The starting design is a 75-residue helical minibinder that lies against an ACT domain protein from Planctomycetota, mainly through its third helix. The complexes described here are computer models, and every binding outcome is a prediction drawn from them rather than a measurement.

Target sequence: MSFKMQRVHLFHAEVEDKPGGTAAKLKKLAEAGAHLEYVYSQRSLTKAGVGDLYVAPLHGNGELAAARAVGLHEVSEPIVMRVEGDDKAGLGGRVTQAWEMAGINLHGLVMSVVGGKFIGYATFDSVADANKAATILAELGTA

Starting binder sequence: SIKFDPDFKYPGMEEVRKIIKEAEKAEDVDEKRRLLEKARRVVREEVEKGDLDFDDVLKFVEIYFQIYEEIEKMS

This is the structural model for those sequences.
Amino acid sequence: MSFKMQRVHLFHAEVEDKPGGTAAKLKKLAEAGAHLEYVYSQRSLTKAGVGDLYVAPLHGNGELAAARAVGLHEVSEPIVMRVEGDDKAGLGGRVTQAWEMAGINLHGLVMSVVGGKFIGYATFDSVADANKAATILAELGTA
Amino acid sequence: SIKFDPDFKYPGMEEVRKIIKEAEKAEDVDEKRRLLEKARRVVREEVEKGDLDFDDVLKFVEIYFQIYEEIEKMS
């Protein structure tokens, strides 16, 4: 079996913490043809009345221009890896345990199982952790 | 067949390409398997050097999976 691994390039904007703030930005991206797979919105812990919006992926000049028009800019950290595979016999759990046993402390993790597929977004504090995590996953998928 | 990113010119990947090309020409199954396993070792060694950024590591990991799939087809 094999895993599909991709680096995810997140785009971030501050949004007003009120109804419609996020929806307006997402509508503009959709009009430009974006097919988002990751949308995460959270109230700011440090700025009253402000939320943080993260989206991915964005491809091509049209989608990138639409993103800039609504205040979305690519962020370089944390490093994000999308992992996809068949969810046989709890494979998603085995992936996260293998990383834990190798001493990788994830910055964050979002994981879902839909229709027998495992899809996860793992975030790492460093390139070294991300590289190690990818290597472990390659060995797990080819054992 | 194994698909390479034509714009990725890292020397270790060029070595992997050469080995894969040789494996594709091999008529003997045991020689082909030996060459594919050699290519996997080169990929592992390049990643283990610790010189690659994450995007480049993922280029090597993708090739590693493709080599594995070719080996499995030969079983």

The binder's third helix spans strands and a helix of the target. At one end, binder F54 nestles among the target's R7, I79, M81, A130 and N131, while D55 forms a salt bridge with R7. Binder L58 lies over the strand residues M5, Q6 and R7, and V57 and V61 lean on the target helix. Farther along, binder Y64, F65 and Y68 gather around the target's T142, with F65 also reaching S2, F3 and M5, and E69 hydrogen bonding to S2. Outside this helix, binder R44 pairs with the target's E139, and the backbone of L52 hydrogen bonds to N131.

Each mutant is made from, and compared with, the best design so far, called the template. Mutations always refer to the binder.

The first mutant carries E22Q, which is predicted to be harmless. Position 22 lies in the first helix, and neither glutamate nor glutamine makes a lasting contact with the target. Elsewhere, binder E48 comes near the like-charged target residue E139, with no evident net cost. The starting design remains the template.

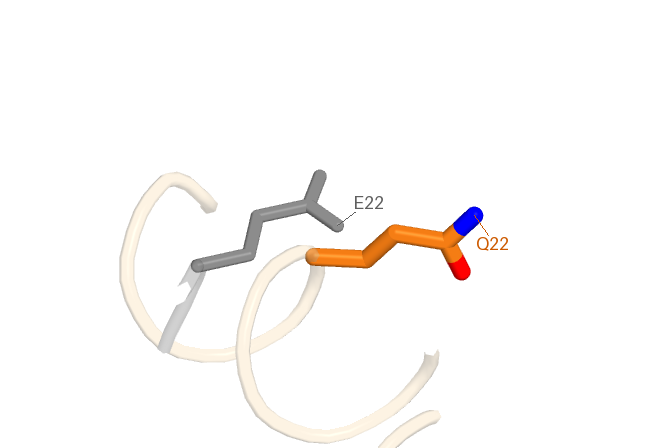
E22Q, with the old side chain in gray and the new one in orange; target residues, blue in these close-ups, are too distant to appear here. In every panel, a dashed line is a polar contact in that particular model; the description keeps to bonds found in a majority of the models.

With R40H, L58H and Y64N together, predicted affinity decreases. In the template, R40 of the second helix only grazes the target's T142, L58 covers M5, Q6 and R7, and Y64 rests on A138 and T142. The mutant cannot be placed reliably on the target, so its contacts are unknown. Polar replacements at two packing positions are a plausible cause, but the three effects cannot be separated. None is kept.

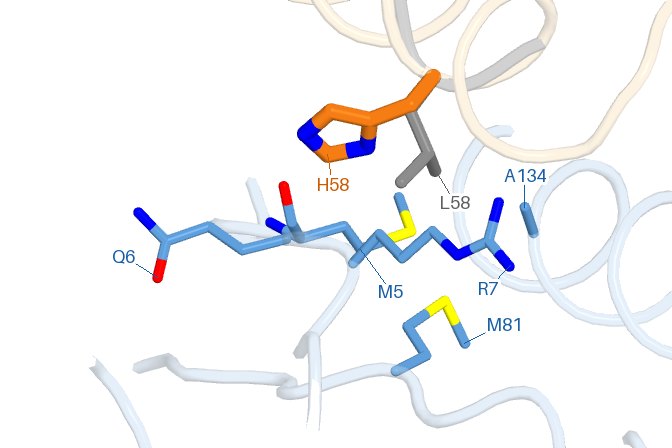
L58H, with the mutant laid onto the template's pose, near target M5, Q6, R7, M81 and A134.

The single mutation Y68R is predicted to be harmful and is dropped. Tyrosine, toward the end of the third helix, lays its ring against the target's T142. With arginine, the model finds no dependable binding arrangement. A flexible, charged chain may be a poor substitute for a flat ring on this threonine.

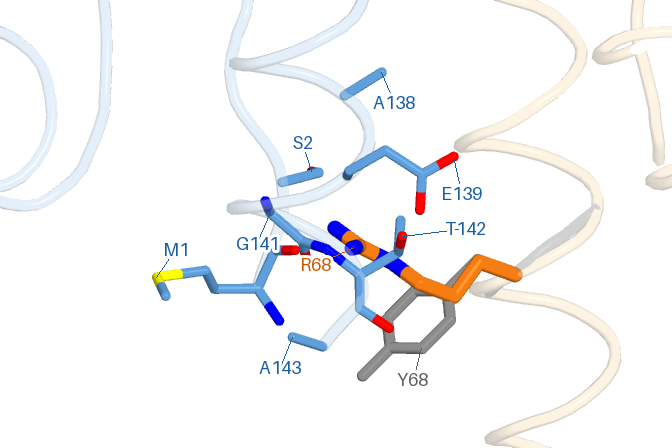
Y68R, superimposed on the template's pose, with target residues including S2, E139, G141 and T142.

For L58R, predicted binding is weaker. Leucine supplies a nonpolar surface to the target's M5, Q6 and R7, whereas the arginine mutant has no well-defined position on the target. The mutation would put a positive charge beside R7 and a long side chain in a space suited to leucine, and either could account for the loss. L58 stays.

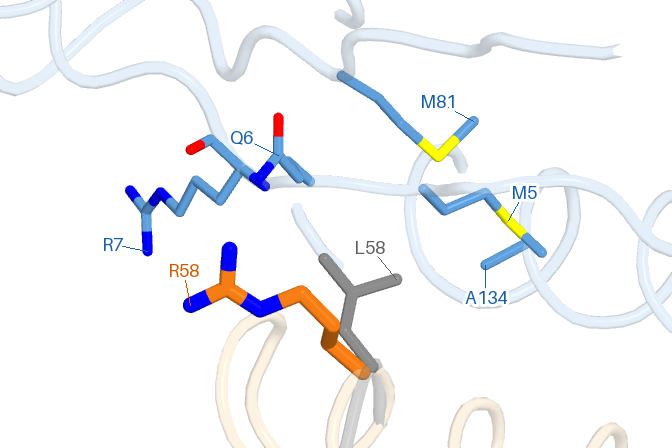
L58R, with the mutant placed in the template's pose, beside target M5, Q6, R7 and M81.

Combining E48D with F65M is expected to enhance affinity. Position 48, in the second helix, has no persistent target contact with either acid. At position 65, methionine retains phenylalanine's packing against the target's F3, M5 and A138 but gives up S2, G141 and T142. A slimmer, more flexible side chain may fit here more comfortably, although the benefit cannot be assigned to either mutation alone. The double mutant becomes the template.

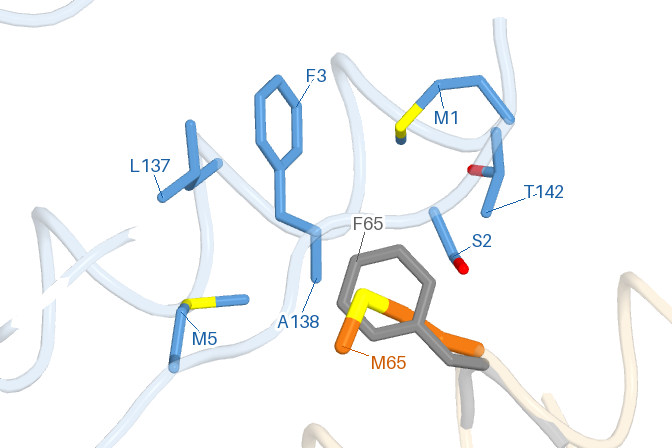
F65M among target residues including S2, F3, M5, A138 and T142.

Y68H leaves predicted affinity essentially unchanged. Histidine sits against the target's T142 just as tyrosine does. Set beside the arginine result, this suggests that a flat ring suits the position and that a smaller one will serve. The template keeps its tyrosine.

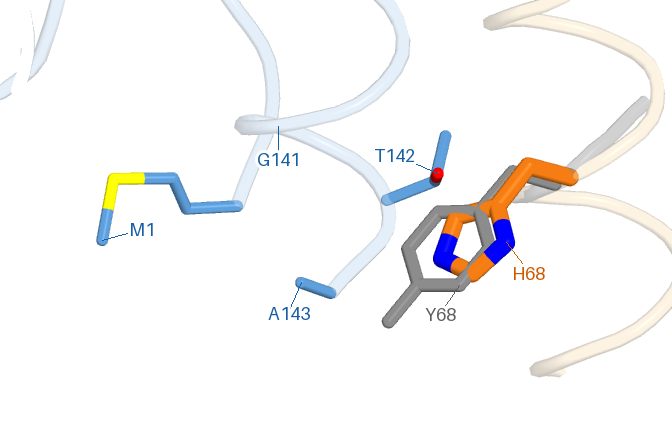
Y68H near target M1, G141, T142 and A143.

The mutation D53S is predicted to be harmless. In the loop before the third helix, aspartate brushes the target's V127 and N131, and serine brushes only N131. Such glancing contact seems to depend little on the negative charge. The mutation is not carried forward.

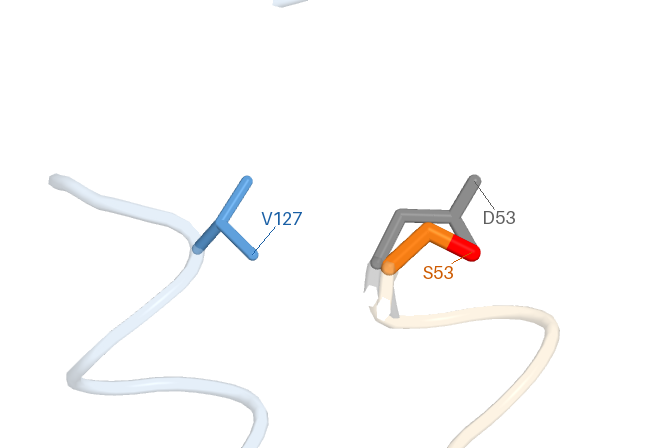
D53S beside target V127.

Y64H is expected to reduce affinity. In this template the tyrosine, in the third helix, rests on the target's A138, and replacing it leaves the binder's placement uncertain. Histidine is shorter and more polar, so it probably covers the alanine's methyl group less well. The same exchange that is tolerated at position 68 is thus costly one helical turn away, and Y64 is retained.

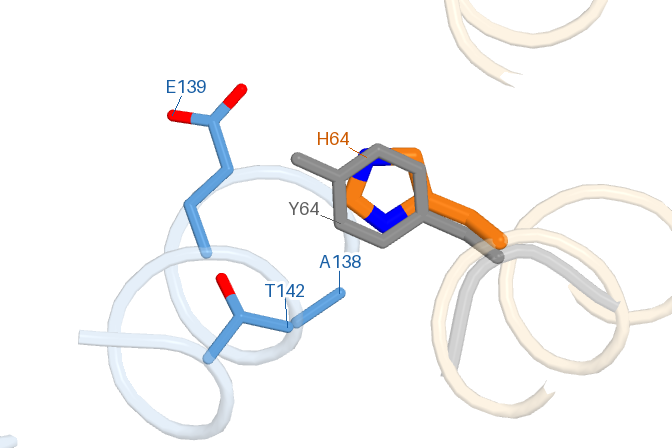
Y64H facing target A138, E139 and T142.

With E69D, predicted binding is about the same. Glutamate, late in the third helix, hydrogen bonds to the target's S2, while the shorter aspartate lies against M1 instead. The hydrogen bond appears to be replaceable, perhaps because the end of the target chain offers alternative contacts. The template is unchanged.

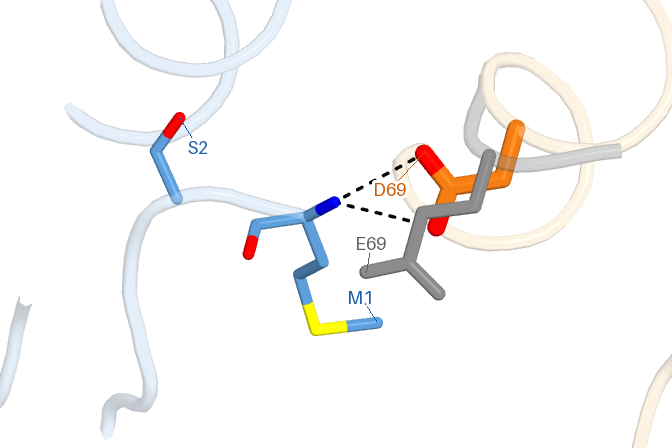
E69D next to target M1 and S2.

When F54I and L58I are made together, predicted affinity decreases sharply. The template's F54 fits among the target's R7, I79, M81 and A130, with L58 alongside on Q6 and R7. No trustworthy complex emerges for the mutant. Both replacements are hydrophobic, so shape is the likelier problem: isoleucine branches next to the backbone, lacks phenylalanine's reach and suits a helix less well than leucine. This mutant does not show how the loss divides between the positions, and it is discarded.

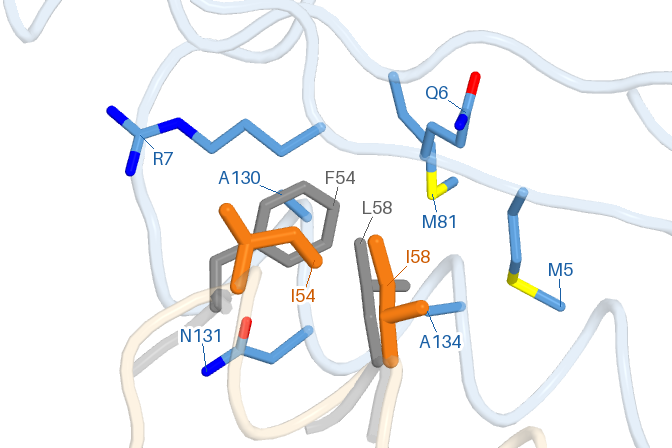
F54I and L58I with target residues including M5, Q6, R7, M81, A130 and N131.

F54N is predicted to be very harmful. The phenylalanine ring bridges the target's strand residues R7, I79 and M81 and the helical A130, and with asparagine the binder has no clear docking position. A small polar amide would leave much of this largely nonpolar pocket unfilled. F54 remains in the template.

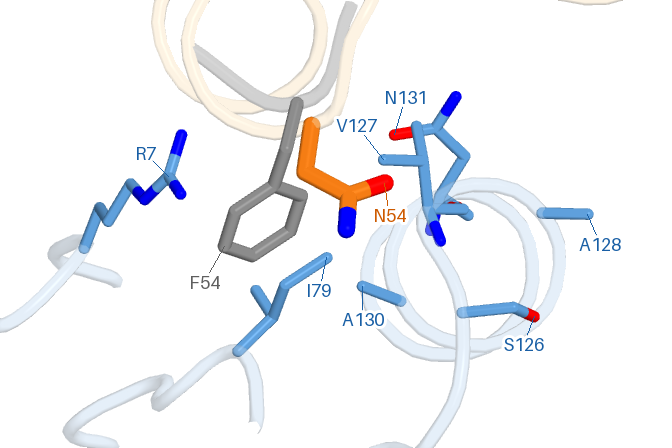
F54N, overlaid on the template's pose, with target residues including R7, I79, A130 and N131.

Another mutant carries L52I, and its predicted affinity hardly moves. This loop residue hydrogen bonds to the target's N131 through its backbone, which isoleucine does equally well. Elsewhere, binder R40 gains a salt bridge with the target's E139 and V47 meets N131, while M65 loses contact with M5. These shifts yield no net advantage, and leucine is kept.

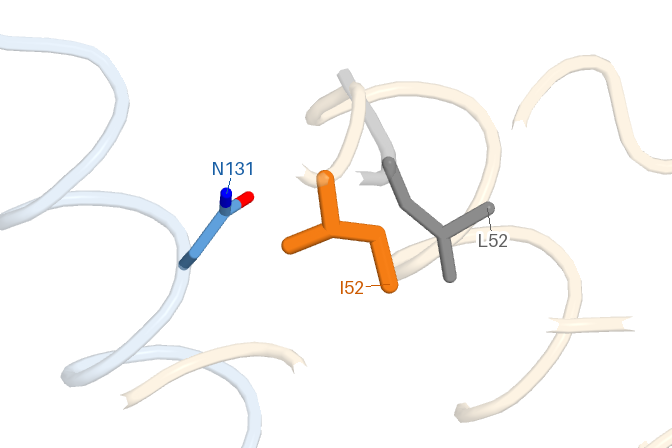
L52I beside target N131.

With M65Q, predicted binding is stronger. Methionine contacts the target's F3, M5 and A138. Glutamine, similar in length, still reaches A138, leaves M5, lies against S2 and forms a hydrogen bond to the backbone of F3. Loops often expose backbone groups that have no partner within their own protein, and satisfying one probably outweighs the lost nonpolar contact. This mutant is the new template.

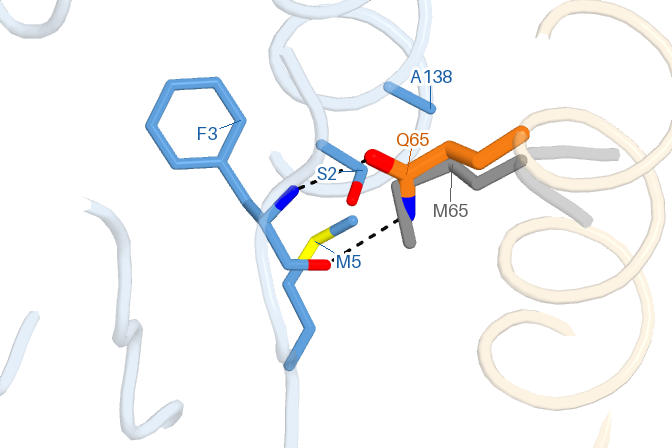
M65Q with target S2, F3, M5 and A138.

F54E is expected to reduce affinity greatly and is not kept. Phenylalanine occupies the site formed by the target's R7, I79, M81, A130 and N131, whereas the glutamate mutant cannot be positioned with any certainty. Although R7 might seem to invite an acid, it already has binder D55 as a partner. Losing the ring and pressing a carboxylate against isoleucine and methionine would probably cost more than any attraction repays.

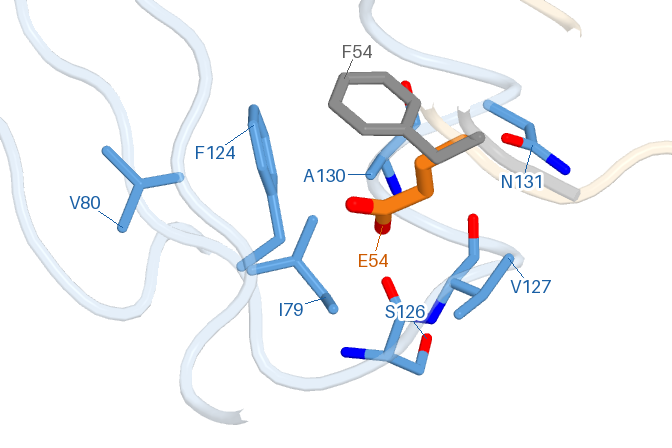
F54E, with the mutant set in the template's pose, near target residues including I79, V80, A130 and N131.

For L58I alone, predicted affinity falls steeply. Leucine lies across the target's M5, Q6 and R7, but its isomer gives no reliable model of the complex. Since size and hydrophobicity barely differ, the position of the branch probably matters, through fit against the strand, stability of the binder's helix, or both. L58I is therefore sufficient for a large loss without F54I, and the template keeps leucine.

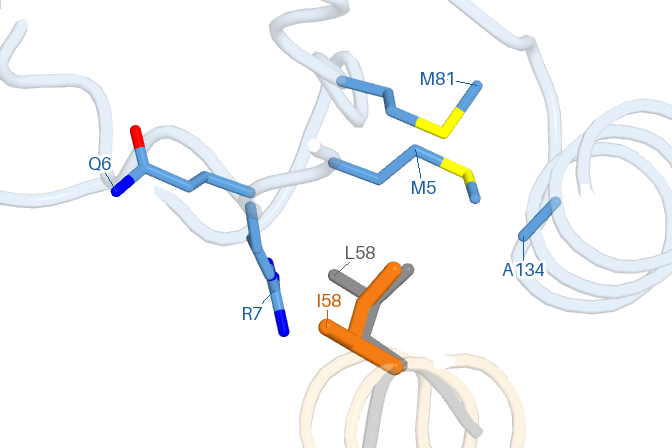
L58I against target M5, Q6, R7, M81 and A134.

The triple mutant Y10S, D53S and Y68H is predicted to bind more strongly. Position 10 lies in a loop and makes no regular target contact before or after. Serine at 53 skims the target's N131, as aspartate does. Histidine at 68 stays against T142 but lacks the hydrogen bond that tyrosine makes to its backbone in this template. These contacts do not explain the gain. D53S and Y68H are each neutral on an earlier template, but Y10S is untested alone, so none can take the credit. All three enter the template.

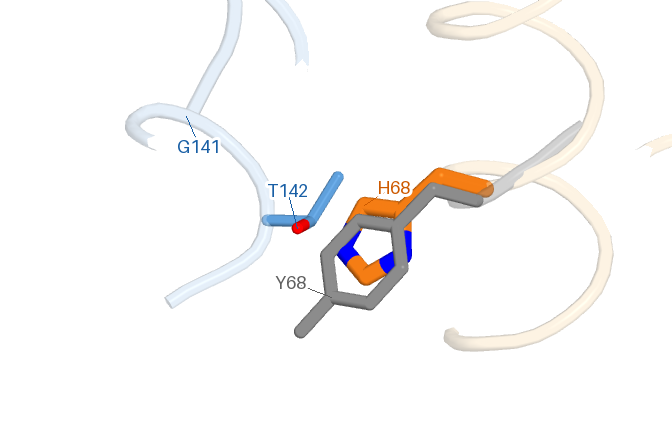
Y68H, one of the three mutations, beside target G141 and T142.

F54D makes predicted binding much weaker. The ring's contacts with the target's R7, I79, M81, A130 and N131 give way to an unresolved binding arrangement. Aspartate is both short and charged, and its result agrees with those for asparagine and glutamate: this pocket appears to need a large nonpolar side chain. The mutation is dropped.

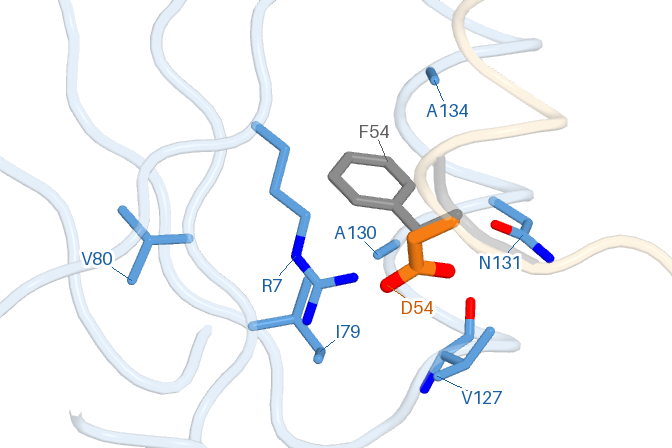
F54D, laid onto the template's pose, among target residues including R7, I79, A130, N131 and A134.

With R40F, predicted affinity increases greatly. In this template the arginine, in the second helix, has no stable contact with the target. Phenylalanine settles against the target's T135 and E139, where the threonine methyl and the glutamate's methylene groups can provide nonpolar surface. Binder V47 now meets the target's N131 and K132, and Y64 hydrogen bonds to T142, although Y64 loses contact with E139 and Q65 with A138. The ring seems to seat the second helix against the target and so broaden the interface. The mutant becomes the template.

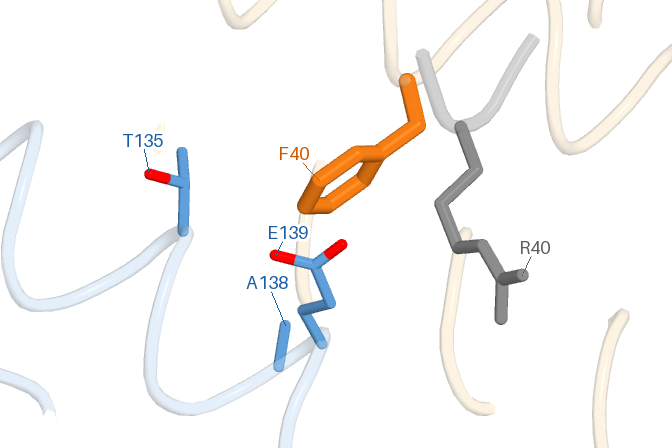
R40F near target T135, A138 and E139, with the old binder laid onto the new pose.

F40Y is predicted to be strongly harmful. Where phenylalanine rests on the target's T135 and E139, tyrosine makes only fleeting contact with T142. Binder V47 parts from the target's N131 and K132, and Y64 loses its hydrogen bond to T142. New contacts of binder V61 with the target's A134 and of Q65 with A138 do not compensate. The added hydroxyl probably cannot be accommodated where the ring sits, undoing the arrangement that phenylalanine supports. F40 is retained.

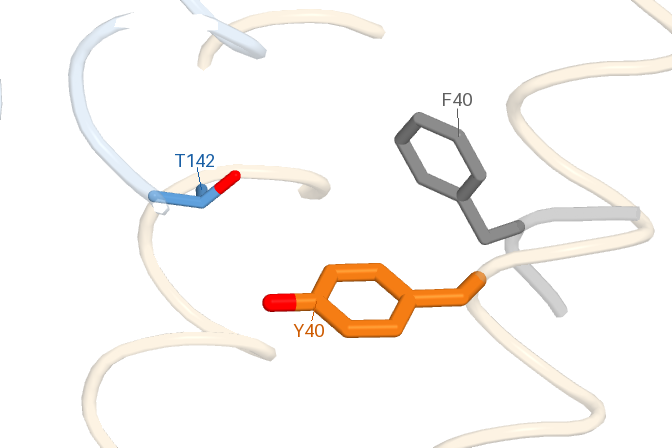
F40Y near target T142, with the old binder superimposed on the new pose.

The best design overall is therefore the template that carries R40F. It differs from the start by Y10S, R40F, E48D, D53S, F65Q and Y68H. Its interface is modeled with confidence, and its predicted binding is far stronger than that of the starting design.

Final binder sequence: SIKFDPDFKSPGMEEVRKIIKEAEKAEDVDEKRRLLEKAFRVVREEVDKGDLSFDDVLKFVEIYQQIHEEIEKMS

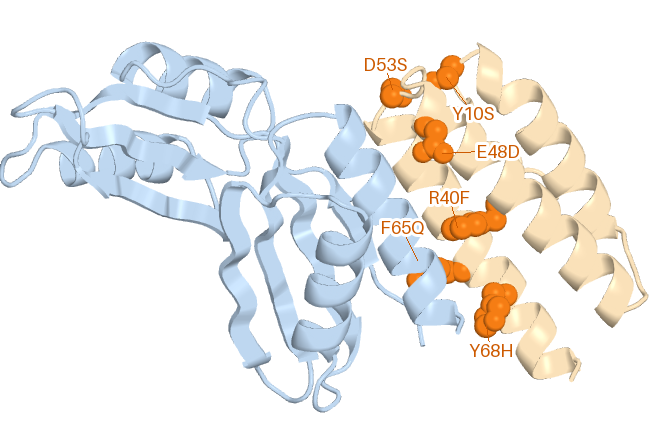
The whole final complex, with the target in pale blue, the binder in pale orange and the side chains that differ from the start as orange spheres.

Against this target, the predictions favor a binder with closely fitted nonpolar side chains on two helices. Position 54 calls for phenylalanine in the pocket around the target's I79, M81 and A130, and position 58 for leucine over M5, Q6 and R7. Phenylalanine at 40 covers the target's T135 and E139, and tyrosine at 64 suits A138 and T142. Toward the end of the third helix, more polar residues are welcome: glutamine at 65 can hydrogen bond to the backbone of the target's F3, and either histidine or tyrosine at 68 can lie on T142. The salt bridges from binder R44 to the target's E139 and from D55 to R7 are present at both start and finish, but no mutant tests them. Binder positions 22, 52, 53 and 69 tolerate the modest changes tried.

The predictions argue against small polar or acidic residues at 54, arginine at 58 or 68, and histidine at 64. They also warn that chemical resemblance is a poor guide at the fitted positions, since isoleucine for leucine at 58 and tyrosine for phenylalanine at 40 are each expected to reduce affinity greatly.